The binder covered a largely hydrophobic surface on a DUF4143 domain-containing protein from Eubacteriales: a tyrosine-rich stretch of β-sheet, bordered by helices and charged loops.

Target sequence: MSGAFFESYVFSEIYKSYLNAGKEPPIYYYRDKDKKEIDLIIYENGALYPIEIKKSASPGKEAIKHFGVLEPVTEPDKFGELSQTKIKIGNGAVVCMANDLLPIDAKNWYVPAWMI

Starting binder, a 76-residue miniprotein: SITPKEADEIRDIVLRDYGDEFKKILDNMKNGTTLPLEINIEIKSGKIFKVLVILVKDSNGKKRIHIFQSLRPIGQ

Predicted starting complex, target first:
Amino acid sequence: MSGAFFESYVFSEIYKSYLNAGKEPPIYYYRDKDKKEIDLIIYENGALYPIEIKKSASPGKEAIKHFGVLEPVTEPDKFGELSQTKIKIGNGAVVCMANDLLPIDAKNWYVPAWMI
Amino acid sequence: SITPKEADEIRDIVLRDYGDEFKKILDNMKNGTTLPLEINIEIKSGKIFKVLVILVKDSNGKKRIHIFQSLRPIGQ
């Protein structure tokens, strides 16, 4: 299965889950003037959830290298409470071929494709 | 799915057609606020994409425009 086919599969599963719930899928692609990309962003409940899709059982931390482009949108306070702004950055994911849910850092996870 | 070339075209169209309006909105926003906007953009091929634009004015008054394009054209 090619990387492009894997991405299409993951996108389709997430897209279908929203349609089956009777919702217009709030799913976007990010690409800025500097050509920094994020494969998927879910915009829901005042939060942006960045998602990368990698056909790999063990993707590296480089998969989330561009999630920081969203950082200026919101900041949590020192105690982890939600920012007073209207939009926050939620937990991020690298949807991949790992067998288990594994942390990347405090906010981000490697997520097996079968769990979505 | 949207291609990188299509996303670049959408960004250019958004800034060309809405940039001055966004600047006026940002000028009037309070510091430390955000404003999400949805617009539809037709590209040269005739495809129409929903675009989420997030206008940000940070606590220091710095203005940012974040543009997110739907993954599929409207009607597909």
């Amino acid at each position: 299965m090619s990387g492009a086919f894997f991405e299409s599969y993951v996108f389709s599963e997430i897209y279908k889950s929203y349609l089956n719930a009777g919702k217009e899928p709030p799913i976007y692609y990010y690409r800025d003037k500097d050509k920094k990309e994020i494969d998927l962003i879910i915009y829901e409940n005042g939060a942006l959830y960045p998602i990368e899709i990698k056909k790999s059982a063990s993707p590296g931390k480089e998969a989330i290298k561009h999630f920081g482009v969203l950082e200026p949108v919101t900041e949590p306070d020192k105690f982890g409470e939600l920012s007073q702004t209207k939009i926050k950055i939620g937990n991020g994911a690298v949807v991949c071929m790992a067998n288990d849910l594994l942390p990347i850092d405090a906010k981000n996870w490697y997520v097996p494709a079968w769990m979505i | 799915s949207i291609t990188p070339k299509e996303a670049d075209e959408i960004r250019d169209i958004v800034l060309r057609d809405y940039g001055d309006e966004f600047k006026k909105i940002l000028d009037n926003m309070k510091n430390g606020t955000t404003l999400p906007l949805e617009i539809n953009i037709e590209i040269k091929s005739g495809k129409i994409f929903k675009v989420l634009v997030i206008l940000v004015k940070d606590s220091n008054g710095k203005k940012r425009i974040h543009i997110f394009q739907s993954l599929r054209p409207i009607g597909q």

The binder's third strand paired with the target's backbone at Tyr29, while its first helix lay against the target's Tyr29 and Arg31. Each mutant carried one swap and was compared with the reference, the best design up to that point. All structures and effects described here were computed from models of the interface, and none was measured.

The first swap, R72K, left predicted affinity about the same. In this binder loop, lysine rested on the target's Tyr15 as arginine had, so the guanidinium group seemed dispensable. The binder's Arg11 also lost its hydrogen bond to the backbone of the target's Arg31, at no evident cost.

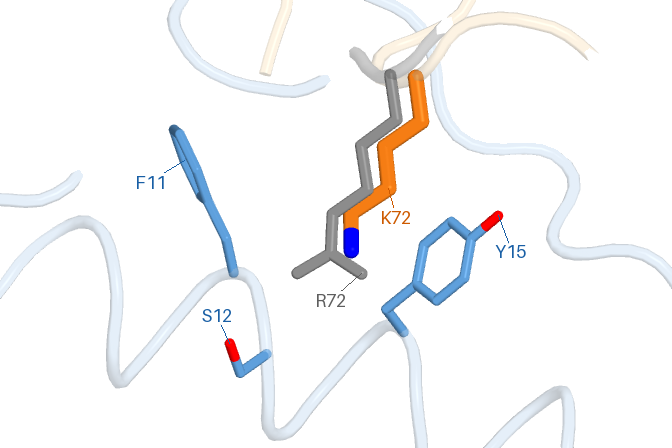
R72K beside the target's Phe11, Ser12 and Tyr15, with the old side chain gray, the new one orange and target residues blue. Here and below, any dashes link polar atoms that lie close in one sampled model; some don't hold up in repeat predictions, and the text doesn't count them.

A7V, in the binder's first helix, caused a large predicted loss. Alanine had fitted against the target's Tyr29 and Arg31, but valine reached only Tyr29, and the binder's Pro4 and Asp8 also stopped packing against Arg31. The branched side chain probably crowded a tight spot and shifted the helix.

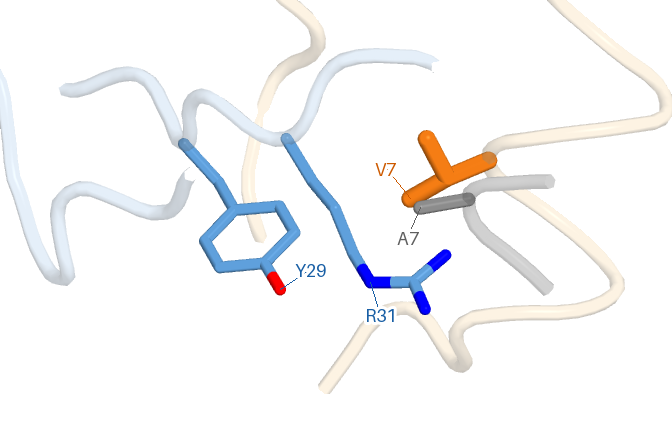
A7V with the target's Tyr29 and Arg31.

With R72L, predicted affinity held steady. Leucine kept the contact with the target's Tyr15, suggesting that no positive charge was needed there, although the binder's neighboring Leu71 slipped off the target's Ile27.

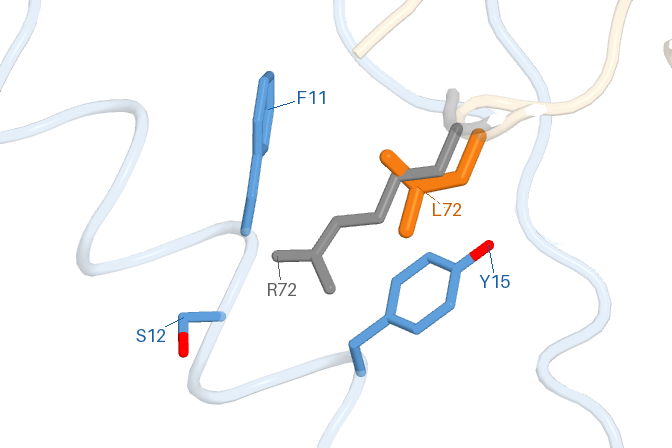
R72L near the target's Phe11, Ser12 and Tyr15.

R72M made no appreciable difference to the prediction. Methionine touched the target's Phe11 as well as Tyr15, but this wider contact brought no advantage.

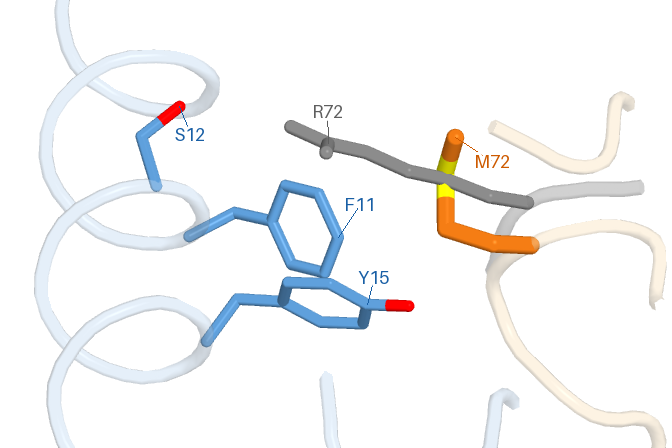
R72M alongside the target's Phe11, Ser12 and Tyr15.

Predicted affinity was essentially unchanged by R64F, in the binder's third strand. Arginine and phenylalanine both leaned on the target's Pro72, which could apparently be covered by either an aliphatic stem or a ring.

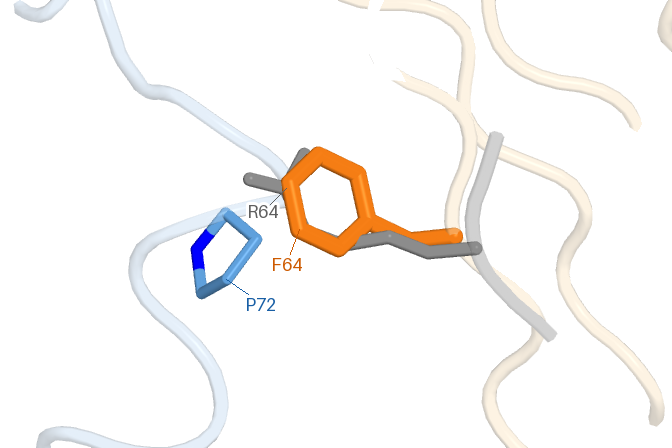
R64F and the target's Pro72.

R11P sent predicted affinity down sharply. The binder's Arg11 had hydrogen-bonded to the backbone of the target's Arg31 and lain against Asp32 and Lys33, whereas proline made no lasting contact. Lacking an amide hydrogen, proline may also have distorted the first helix. New contacts elsewhere, including a hydrogen bond from the binder's Glu38 to the target's Tyr28, did not compensate.

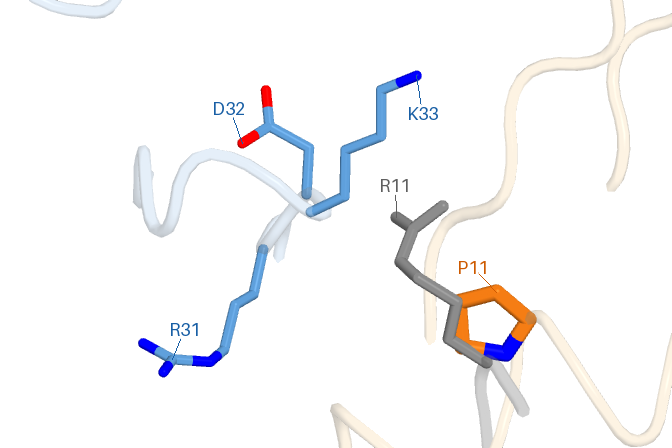
R11P with the target's Arg31, Asp32 and Lys33.

L71M, in the loop after the binder's third strand, produced a predicted gain. Leucine had nestled among the target's Phe11, Ile27 and Leu40. Methionine kept these partners, reached Tyr28 and Tyr29, and formed a backbone hydrogen bond with Ile27. Its flexible, unbranched side chain plausibly filled the hydrophobic site while letting the backbones draw together. This mutant became the reference.

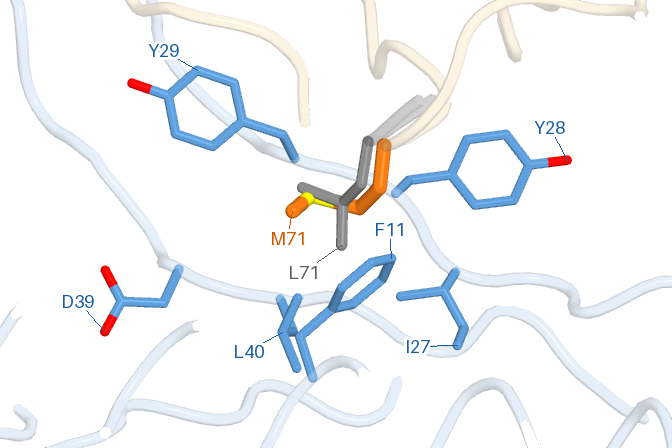
L71M among the target's Phe11, Ile27, Tyr28, Tyr29 and Leu40.

For L52D, the predicted loss was large. Leucine in the binder's second strand had sat against the target's Tyr28 and Tyr43. With aspartate, the complex could not be modelled reliably, so its contacts were uncertain. A likely cause was the cost of burying a charge against aromatic rings.

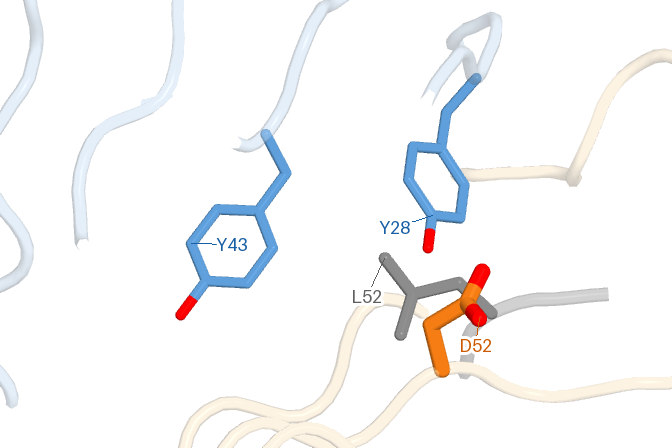
L52D with the target's Tyr28 and Tyr43.

Predicted affinity fell with R11A. The arginine's hydrogen bond to the target's Arg31 and its contact with Lys33 both disappeared. Because alanine suits helices well, the loss more likely reflected a side chain too short to reach the target.

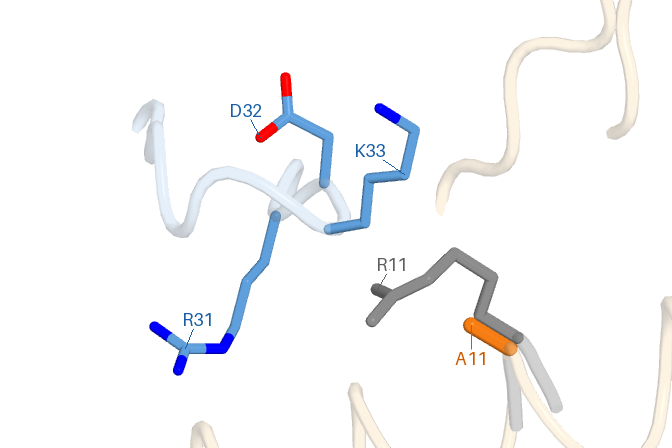
R11A near the target's Arg31, Asp32 and Lys33.

H66F raised predicted affinity. Histidine in the binder's third strand had touched only the target's Val73, while phenylalanine spread across Leu70, Pro72 and Val73. A nonpolar ring presumably suited this hydrophobic helix better than a polar imidazole. The swap joined L71M in the reference.

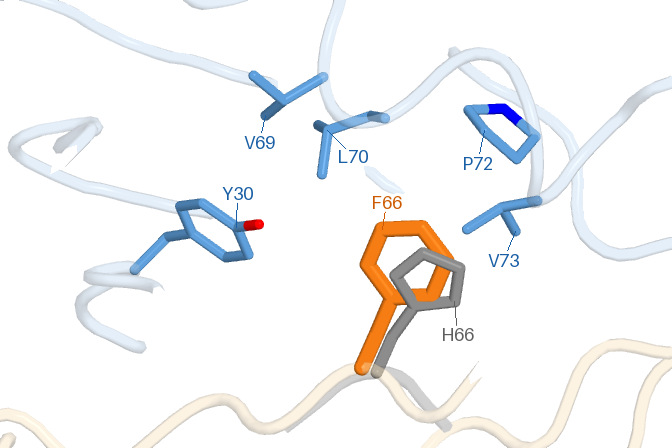
H66F against the target's Leu70, Pro72 and Val73.

R72Y gave neither a predicted gain nor a loss. In this reference, the binder's Arg72 touched the target's Phe11 and Tyr15; tyrosine kept Tyr15 and traded Phe11 for Ile27. Elsewhere, the binder's Thr34 gained a hydrogen bond to the backbone of the target's Thr85, without net benefit.

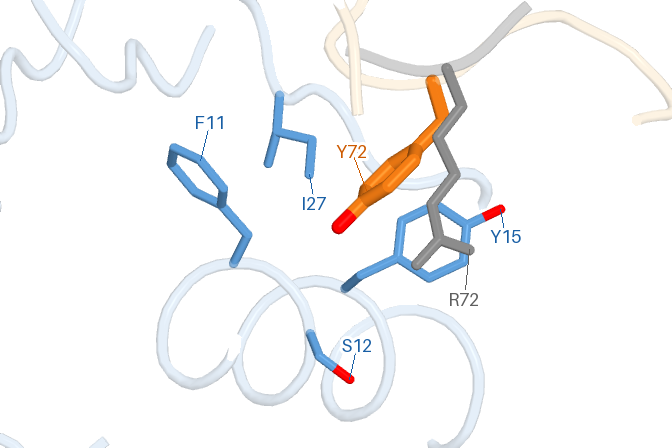
R72Y with the target's Phe11, Tyr15 and Ile27.

After F68L, predicted affinity stayed roughly level. Phenylalanine in the binder's third strand had spanned the target's Tyr28, Tyr30, Ile41 and Leu70, and leucine retained only Tyr28 and Ile41. That remaining hydrophobic contact may have sufficed, perhaps helped by a new hydrogen bond between the backbone of the binder's Ser59 and the target's Glu75.

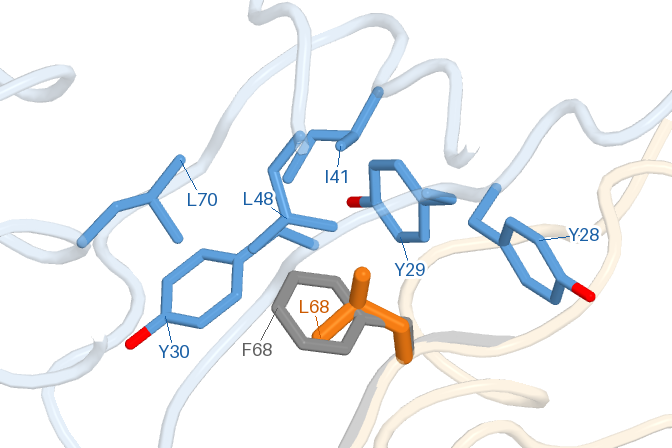
F68L among the target's Tyr28, Tyr30, Ile41 and Leu70.

R11H was neutral in the prediction. Arginine was by then lying against the target's Asp32 and Lys33. Histidine kept Lys33 and hydrogen-bonded to the backbone of Arg31, apparently having the reach that alanine lacked. The bond from the binder's Thr34 to the target's Thr85 appeared here too.

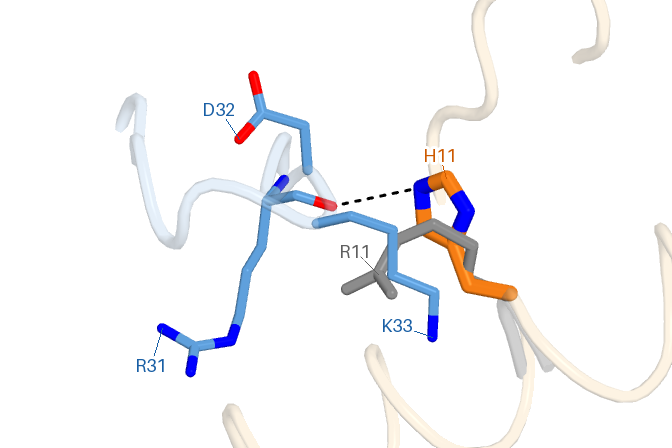
R11H beside the target's Arg31, Asp32 and Lys33.

N60D scarcely altered predicted affinity. Asparagine in this binder loop had hydrogen-bonded to the target's Lys78, but aspartate found no stable partner despite its complementary charge. The original bond probably contributed little, as is common where water competes.

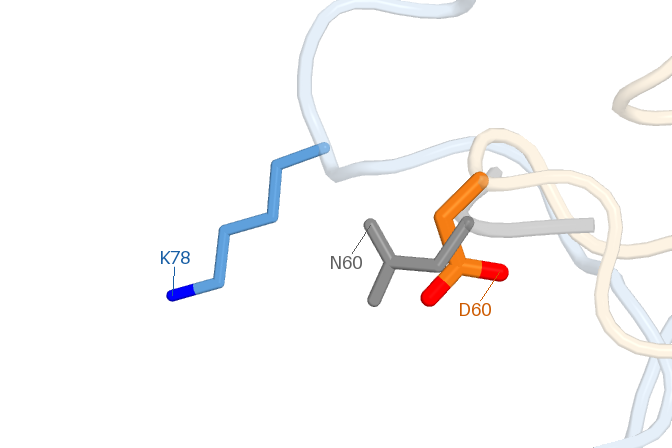
N60D and the target's Lys78.

Predicted affinity rose with Q69S. Glutamine and serine in the binder's third strand made the same backbone hydrogen bond with the target's Tyr29. The binder's Thr34 bonded to the target's Thr85, but it had also done so in neutral mutants, so the contacts did not clearly explain the gain. Serine was carried forward with Met71 and Phe66.

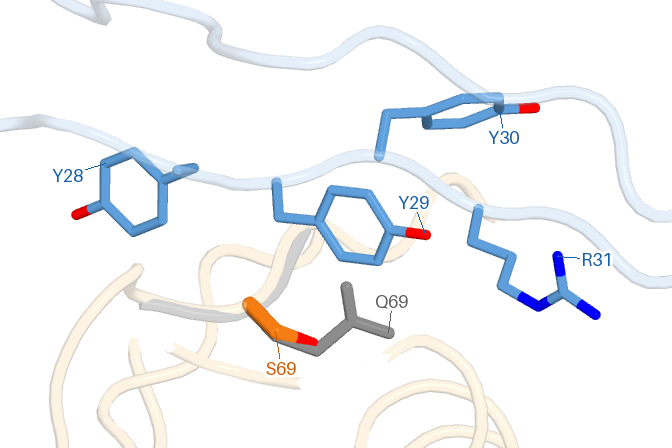
Q69S along the target's Tyr28, Tyr29, Tyr30 and Arg31.

R11F left the prediction about where it stood. The binder's Arg11 only grazed the target in this reference, whereas phenylalanine settled against the target's Asp32 and Lys33. The binder's Lys50 gained a salt bridge to the target's Glu24, while the Thr85 hydrogen bond vanished. Bulk at position 11 seemed able to stand in for charge.

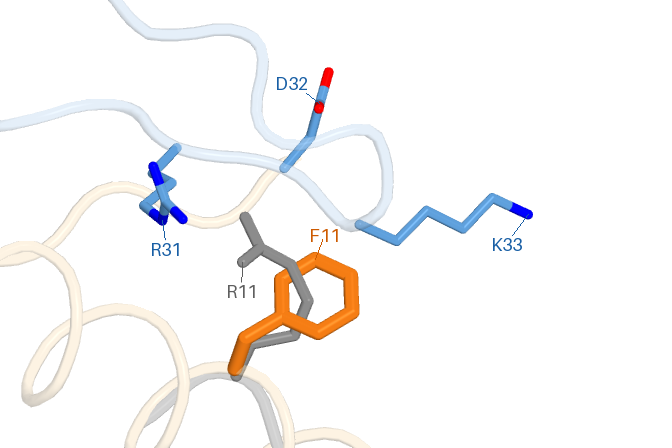
R11F next to the target's Arg31, Asp32 and Lys33.

No clear predicted change followed S59Y. Serine in this binder loop had merely brushed the target's Glu75 and Pro76, and tyrosine extended over Pro76, Asp77 and Lys78. Covering such a polar stretch probably offered little reward.

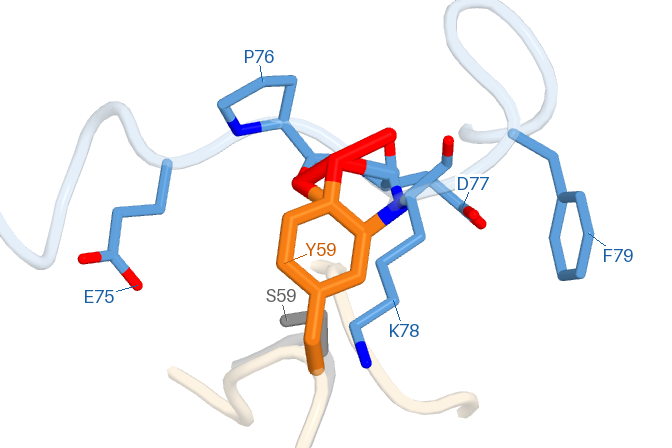
S59Y by the target's Pro76, Asp77 and Lys78.

I2E resulted in a predicted loss. Isoleucine near the binder's amino terminus had covered the target's Tyr29, but glutamate did not stay in contact, presumably preferring water. The backbone hydrogen bond between the binder's Met71 and the target's Ile27 was also lost.

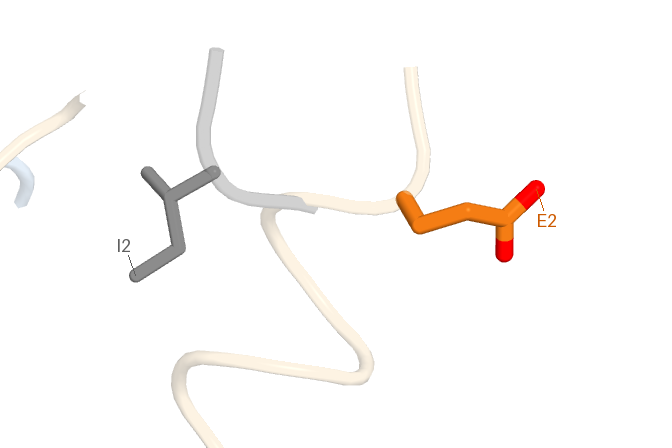
I2E, with the old binder laid onto the new pose and no target residue near enough to draw.

The best design overall combined L71M, H66F and Q69S. It showed a large predicted gain over the start, with a confidently modelled interface.

Final binder: SITPKEADEIRDIVLRDYGDEFKKILDNMKNGTTLPLEINIEIKSGKIFKVLVILVKDSNGKKRIFIFSSMRPIGQ

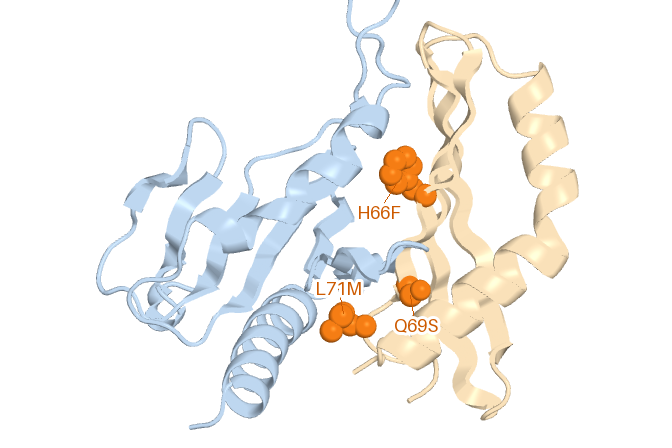
The final complex, with the target pale blue, the binder pale orange and the changed side chains as orange spheres.

For this target, the predictions favored a hydrophobic face built around backbone pairing with its Tyr29 and Ile27. On the binder, that meant flexible methionine at 71 for the site lined by the target's Phe11, Ile27 and Leu40, phenylalanine at 66 over Pro72 and Val73, and serine rather than glutamine at 69. Nonpolar residues were preferred at binder position 52, against the target's Tyr28 and Tyr43, and at 2, against Tyr29; position 68 accepted phenylalanine or leucine. The binder's first helix did best with small alanine at 7 and a sizeable residue at 11, near the target's Arg31 to Lys33.

The predictions argued against acidic residues at binder positions 2 and 52, valine at 7, and proline or alanine at 11. Positions 59, 60, 64 and 72 tolerated every swap tried, but extra contact there brought no predicted gain.